# Shaping a minibinder for a PqqD family protein

Our target was a PqqD family protein from the TACK group.

Target sequence: MESGEVPGPRWNEVYRKKGVEVGVDKGDFIIAVDEERAYALAPAVYYVWSMCDGETSIGKIVENIAQNIEEEIDINTLYNAVVDIIDKLVEVSLLEKVS

Starting binder: ILEMFRPQATYFFKAFQIIRQAVETGEGDPEEILALAEKVIPELEDFIEEVRQAVKEEGEPESVYVLIFQLNLKHILKYLKAIKEYLKEVIANN

Co-folded model of the target and the binder:
Amino acid sequence: MESGEVPGPRWNEVYRKKGVEVGVDKGDFIIAVDEERAYALAPAVYYVWSMCDGETSIGKIVENIAQNIEEEIDINTLYNAVVDIIDKLVEVSLLEKVS
Amino acid sequence: ILEMFRPQATYFFKAFQIIRQAVETGEGDPEEILALAEKVIPELEDFIEEVRQAVKEEGEPESVYVLIFQLNLKHILKYLKAIKEYLKEVIANN
Repeated sequence: MESGEVPGPRWNEVYRKKGVEVGVDKGDFIIAVDEERAYALAPAVYYVWSMCDGETSIGKIVENIAQNIEEEIDINTLYNAVVDIIDKLVEVSLLEKVS
Repeated sequence: ILEMFRPQATYFFKAFQIIRQAVETGEGDPEEILALAEKVIPELEDFIEEVRQAVKEEGEPESVYVLIFQLNLKHILKYLKAIKEYLKEVIANN
């Protein structure tokens, strides 16, 4: 993205996924945080989680999704959804902030 | 709309995980994994179109979650097609 204007201040933040994929149940991806905790991630949540590789910024995730959807989408709406997903995953220790 | 597709999506997500795990670990019979990919690919193509038609018929703006669900299915299809070609080469070179 070349621009002094981006949808929000967290555009360049980078996160890294944690946890182990242990299965699929009832349409959700099951990720174990540790020996005692596992979470069921809806497909959209899982897609975002899987892209958080410690090198790919929120902005690049948003751009990847926008580029690969056939429909036009408001980039601000997409950015806010991705940020919300990331914050929820941090709350349950499935993501950690790198930078 | 996503609730109506849960059983079919589960099938494709499970197939994806089985194939990816086999390729990543090198375990399993490549001919069996190839056969699974070849079976699933046309089924997933049909499912992707079924989802697209259902979303279109609702006539409502699609939610981000629905759009990313569709994207996830297309991503899996692209992966399976690439793995199919990879496994064909592995088998042909043995």

Every structure and effect here was computed, by predicting complexes and comparing their interfaces, and none was measured.

## The contact faces of helices 1 and 3

We began on the binder's third helix, with valine in place of Tyr65 and isoleucine in place of Leu71. The tyrosine had rested against target Ala44, Val45 and Ile85, the leucine against target Tyr47, Ile65 and Asn68. With this pair, predicted binding suffered badly. No reliable bound arrangement emerged, so there were no contacts to interpret. Perhaps two beta-branched residues suited this helix poorly.

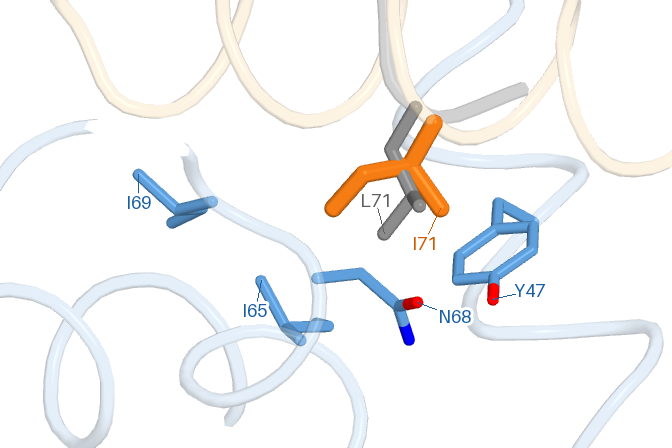
Isoleucine (orange) in place of binder Leu71 (gray), with target Tyr47, Ile65, Asn68 and Ile69 in blue. Here and below, any dashes link polar atoms that lie close in one sampled model; the discussion ignores those that don't recur across predictions.

Back on the starting sequence came isoleucine in place of Lys14, which touched target Val24, and tyrosine in place of Lys74, which formed a salt bridge with target Glu70. Relative to the start, this was predicted to be a far poorer binder. Ile14 still met that valine, but Tyr74 found no steady partner, and binder Tyr65 lost target Val45. The missing charge pair may have contributed, though neither substitution was tested alone.

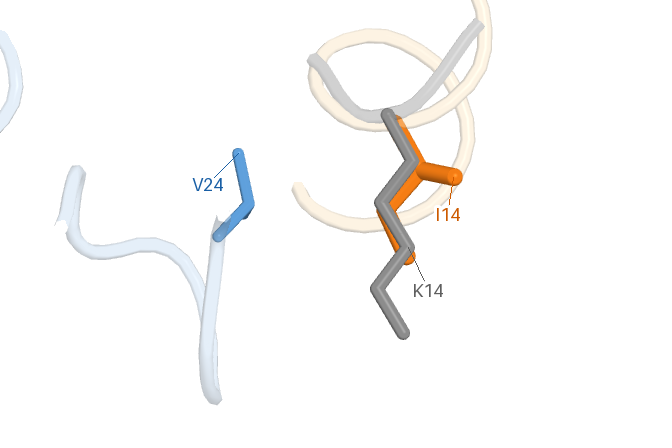
Isoleucine in place of binder Lys14, beside target Val24.

The next step put histidine in place of Gln17, a first-helix residue that hydrogen-bonded to target Glu21 and lay against target Gly23 and Val24. Put simply, the modelled binder stuck more tightly, and it became our working design. His17 settled against target Val22 and Gly23, while binder Arg6 gained packing against target Lys26. A flat ring plausibly suited this strand, where glycine left the backbone accessible.

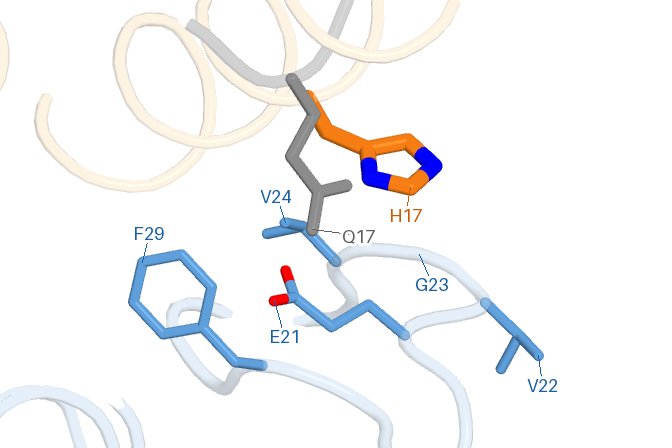
Histidine in place of binder Gln17, with target Glu21, Val22, Gly23 and Val24.

Then came alanine in place of Phe13 and leucine in place of Ile68. On helix 1, the phenylalanine had touched target Val24, Gly27, Phe29 and Pro43; on helix 3, the isoleucine had touched target Ala44, Tyr47 and Ile65. Here, computed binding improved, and both substitutions were carried forward.

Leu68 kept the same partners, Ala13 retained target Val24 and Phe29, and binder Phe16 now reached target Tyr46. Meanwhile, binder Arg6 lost its hydrogen bond to target Lys26 and its salt bridge to target Asp28, and binder Leu67 left target Glu71. Less bulk may have let helix 1 reseat, or leucine may have fitted better; we could not separate the two.

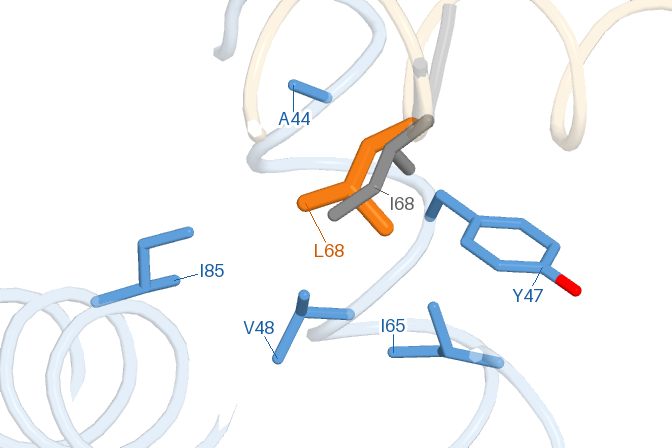
Leucine in place of binder Ile68, among target Ala44, Tyr47, Val48, Ile65 and Ile85.

## Around the target's acidic loop

On helix 3, we next had phenylalanine in place of Leu71 and isoleucine in place of Lys74. The leucine lay against target Tyr47, Ile65, Asn68 and Ile69, while the lysine by now only grazed that asparagine. Compared with the working design, the prediction was a roughly equivalent binder, and neither change was kept. Phe71 held the same neighbours, Ile74 had no steady contact, and binder Leu68 lost target Ile65 as packing appeared elsewhere. Apparently the patch could accommodate a larger hydrophobe, and Lys74, already without its salt bridge, had little to lose.

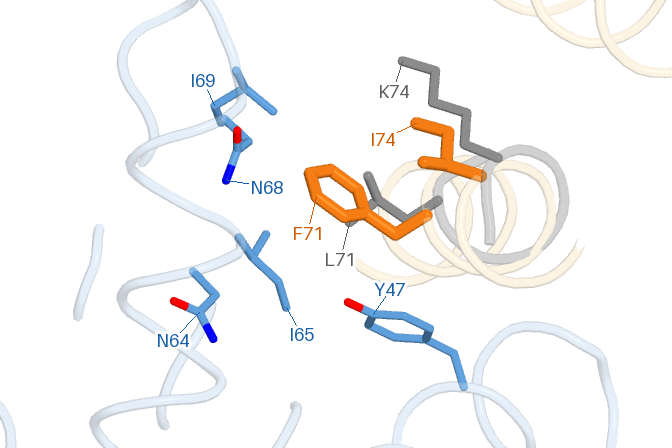
Phenylalanine in place of binder Leu71 and isoleucine in place of Lys74, near target Tyr47, Ile65, Asn68 and Ile69.

Another step paired aspartate in place of His17, which covered target Val22 and Gly23, with arginine in place of Glu62, a loop residue without a steady partner. In short, the binder was expected to stick about as before, so the working design stood. Asp17 touched target Gly23 and Val24, and Arg62 formed a salt bridge with target Glu71, but binder Arg20 lost its hydrogen bond to target Tyr46. Gains and losses may have cancelled.

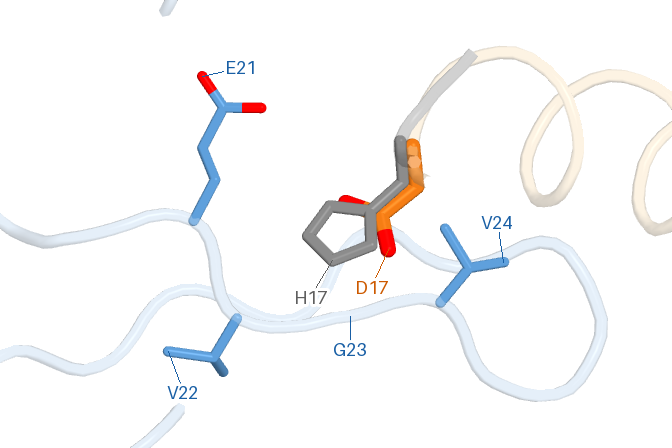
Aspartate in place of binder His17, along target Glu21, Val22, Gly23 and Val24.

Next were tyrosine in place of Arg6, which leaned on target Lys26 from helix 1, and arginine in place of Leu67, which leaned on target Ile69 from helix 3. For this combination, predicted binding suffered, and it was dropped. Tyr6 scarcely reached the lysine, while Arg67 kept the isoleucine contact and added a salt bridge to target Glu71. An exposed charge pair competes with water, and this one may not have repaid the loss of leucine or of packing at position 6.

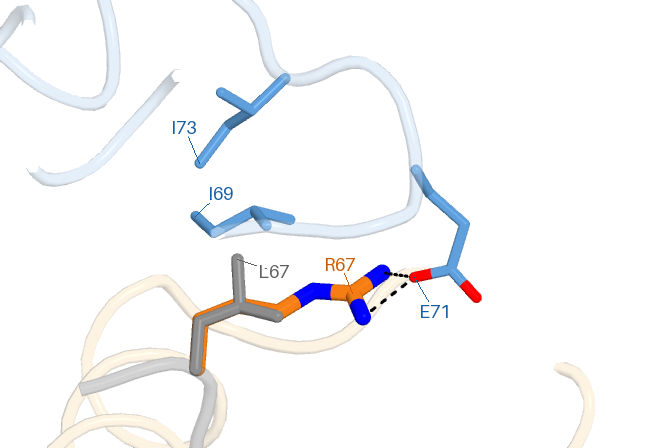
Arginine in place of binder Leu67, with target Ile69, Glu71 and Ile73.

## Helix 3 and the neighbouring rim

We then saw isoleucine in place of Tyr65, which touched target Ala44 and Ile85, and threonine in place of Asn72, which touched target Tyr47. Against the working design, this made a much poorer binder in the prediction. Binder Ile65 retained only the alanine contact, and Thr72 shifted to target Pro43, hydrogen-bonding to its backbone. Lost packing or threonine's weak preference for helices might have been responsible, but this step alone could not tell us.

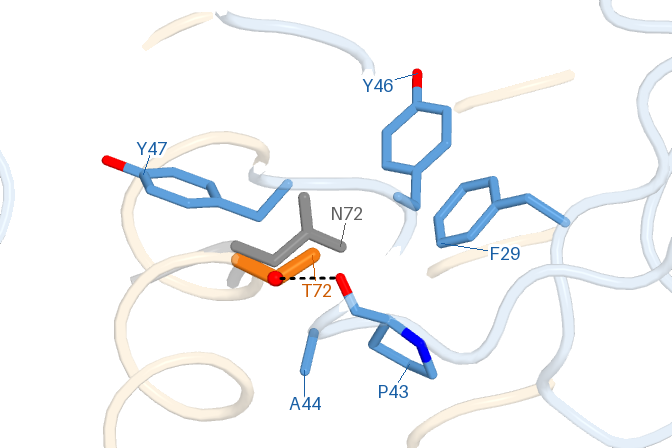
Threonine in place of binder Asn72, near target Pro43, Ala44, Tyr46 and Tyr47.

In the binder's loop, a single substitution put aspartate in place of Glu62, which had no lasting target contact. Simply stated, the modelled binder held on much as before, and the glutamate stayed. Asp62 sat near the like charge of target Glu71, a repulsion that water and loop flexibility probably softened.

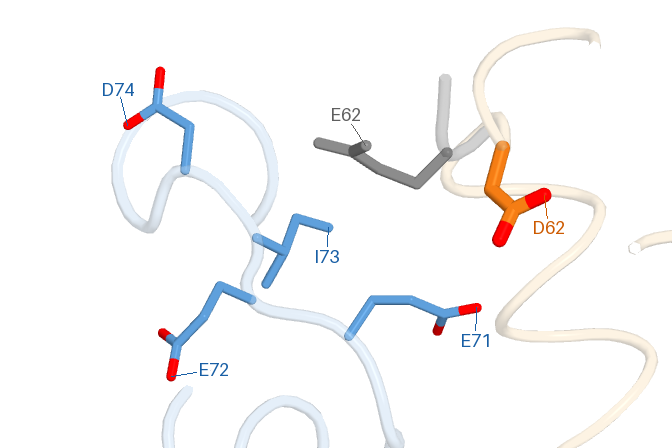
Aspartate in place of binder Glu62, near target Glu71, Glu72, Ile73 and Asp74.

Over on helix 2 came lysine in place of Arg52, which just brushed target Glu70. As for this exchange, computed binding was essentially unaffected, and it was not retained. Lys52 did form a salt bridge with that glutamate, which suggested that an extra charge pair at this edge was worth little.

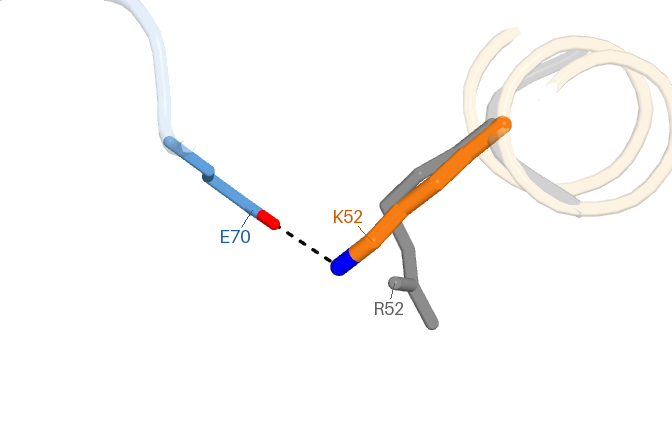
Lysine in place of binder Arg52, opposite target Glu70.

## The target's strands and helical patch

Helix 1 then received serine in place of Lys14, which rested on target Val24, and tyrosine in place of Phe16, which met target Phe29 and Tyr46. Beside the working design, this was a comparable binder by prediction, and it was set aside. Ser14 hardly reached the valine, whereas Tyr16 kept both aromatic partners and hydrogen-bonded to target Tyr46. Either both effects were small or they offset each other.

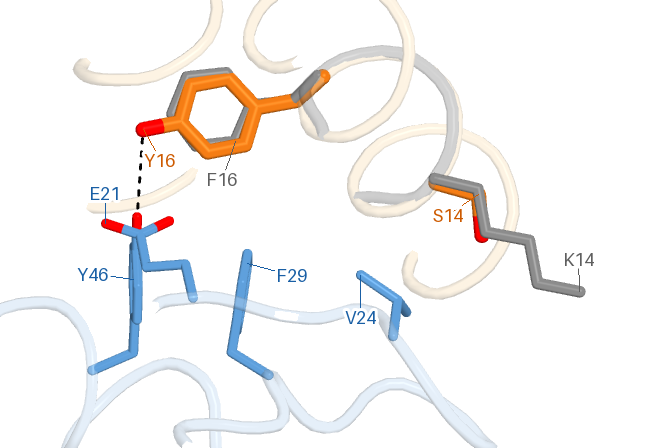
Tyrosine in place of binder Phe16 and serine in place of Lys14, with target Glu21, Val24, Phe29 and Tyr46.

The following step combined glutamine in place of Lys14, the neighbour of target Val24, with isoleucine in place of Tyr65, the neighbour of target Ala44 and Ile85. In plain terms, the binder was predicted to stick about as tightly, so we carried neither forward. Gln14 preserved the valine contact, and binder Ile65 again touched only the alanine. Since that isoleucine was tolerated here, suspicion for the earlier large loss fell on Thr72, alone or in combination with it.

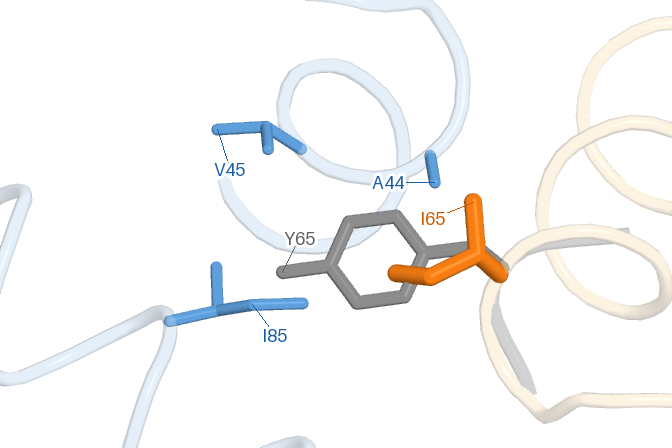
Isoleucine in place of binder Tyr65, facing target Ala44, Val45 and Ile85.

After that came tryptophan in place of Arg6, which lay against target Lys26, and valine in place of Ala13, which sat against target Val24 and Phe29. With these two, predicted binding suffered severely. The binder could no longer be placed with confidence, leaving the cause open. The bulky indole may have disturbed the target's loop, or valine's branch may have crowded the strands close to the binder's backbone.

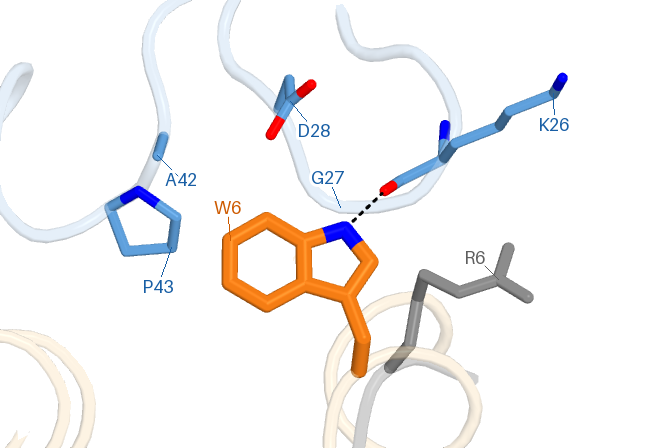
Tryptophan in place of binder Arg6, near target Lys26, Gly27, Asp28 and Pro43.

We moved on to valine in place of Arg6, beside target Lys26, and serine in place of Leu71, which contacted target Tyr47, Ile65, Asn68 and Ile69. Relative to the working design, the computed result was a poorer binder. Val6 maintained the lysine contact, but Ser71 reached only the tyrosine, although binder Leu67 picked up target Ile73. The likeliest reading was that a small polar residue left a largely hydrophobic patch uncovered.

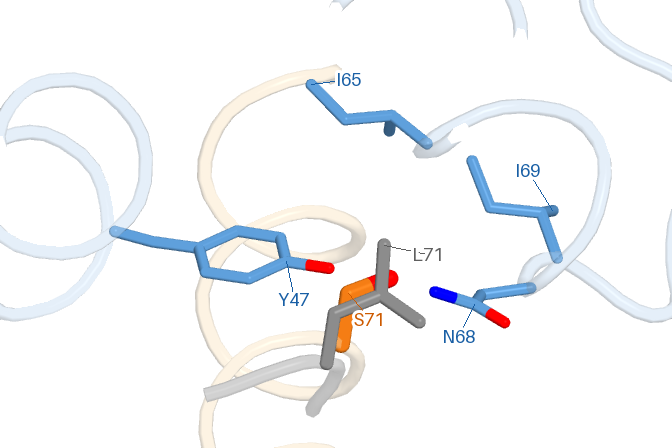
Serine in place of binder Leu71, with target Tyr47, Ile65, Asn68 and Ile69.

## Polar contacts along helix 1

Next we had histidine in place of Arg6, still against target Lys26, and tyrosine in place of Thr10, which hydrogen-bonded to the backbone of target Gly27. Put simply, the modelled binder stuck less tightly. His6 had no steady contact. Tyr10 spread across target Val24, Asp25, Lys26 and Gly27 without that hydrogen bond, and binder Lys14 lost the valine. Broader contact apparently could not make up for what the pair removed.

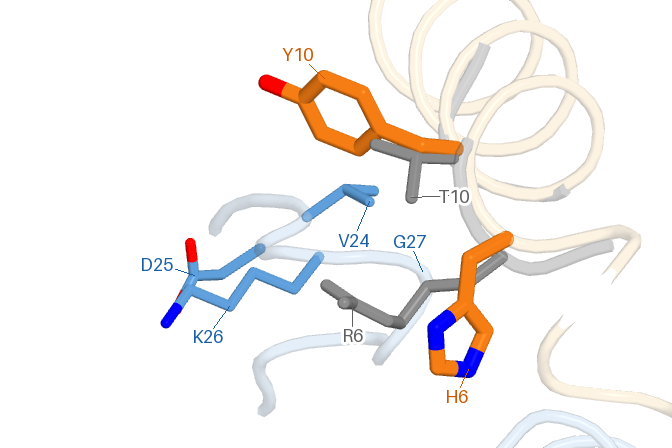
Tyrosine in place of binder Thr10 and histidine in place of Arg6, along target Val24, Asp25, Lys26 and Gly27.

Then came lysine in place of Arg20 and alanine in place of Ile83. The arginine formed a salt bridge with target Glu21 and a hydrogen bond with target Tyr46, and sat near the positive target Lys17; the isoleucine, on helix 3, had no steady target contact. With this pair, predicted binding improved, and both were kept. Lys20 preserved the salt bridge, while the hydrogen bond and the close approach of like charges disappeared. Reduced repulsion was a plausible reason, though Ala83, also without a target partner, could have acted through the binder's fold.

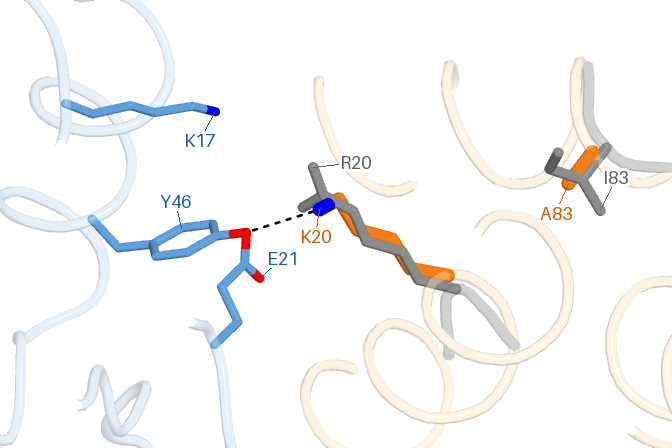
Lysine in place of binder Arg20 and alanine in place of Ile83, with target Lys17, Glu21 and Tyr46.

## The whole interface

That variant was the best overall, with predicted binding far better than the start. It carried alanine in place of Phe13, histidine in place of Gln17, lysine in place of Arg20, leucine in place of Ile68 and alanine in place of Ile83.

Final binder: ILEMFRPQATYFAKAFHIIKQAVETGEGDPEEILALAEKVIPELEDFIEEVRQAVKEEGEPESVYVLLFQLNLKHILKYLKAAKEYLKEVIANN

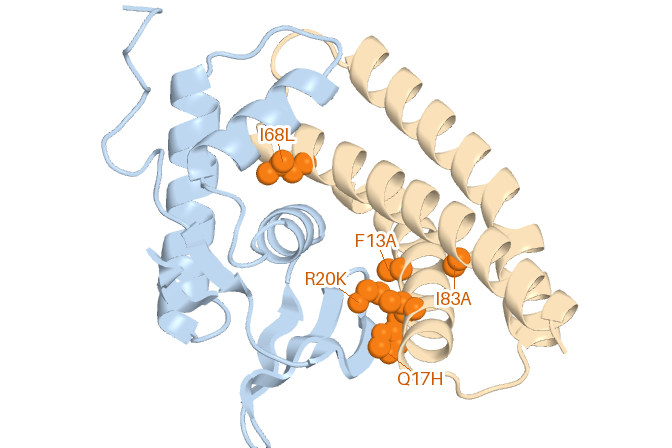
The final complex, with the target pale blue, the binder pale orange and side chains that differ from the start as orange spheres.

So what did this target want? On binder helix 3, the predictions favored hydrophobic coverage: Leu68 against target Ala44, Tyr47 and Ile65, Leu67 against target Ile69, and leucine or phenylalanine at position 71. Binder Asn72 and His75 also lay against target Tyr47, while binder position 65 could accept tyrosine or isoleucine.

On helix 1, they favored histidine at 17 over the target's strand, the only gain traced to a single substitution. The preferred combination also had a small alanine at 13, an aromatic ring at 16, a hydrogen-bonding threonine at 10, and lysine at 20 paired with target Glu21. Every variant replacing binder Arg6 fared worse, though each carried a second substitution.

With the same caution about paired changes, the predictions argued against serine at binder position 71, threonine at 72, valine at 13 and tyrosine at 10. They also disfavored the pairing of Val65 with Ile71, and of Ile14 with Tyr74. New salt bridges to target Glu70 or Glu71 never came with better predicted binding, so the priorities were close-fitting side chains along the target's strands and good coverage of its hydrophobic patch.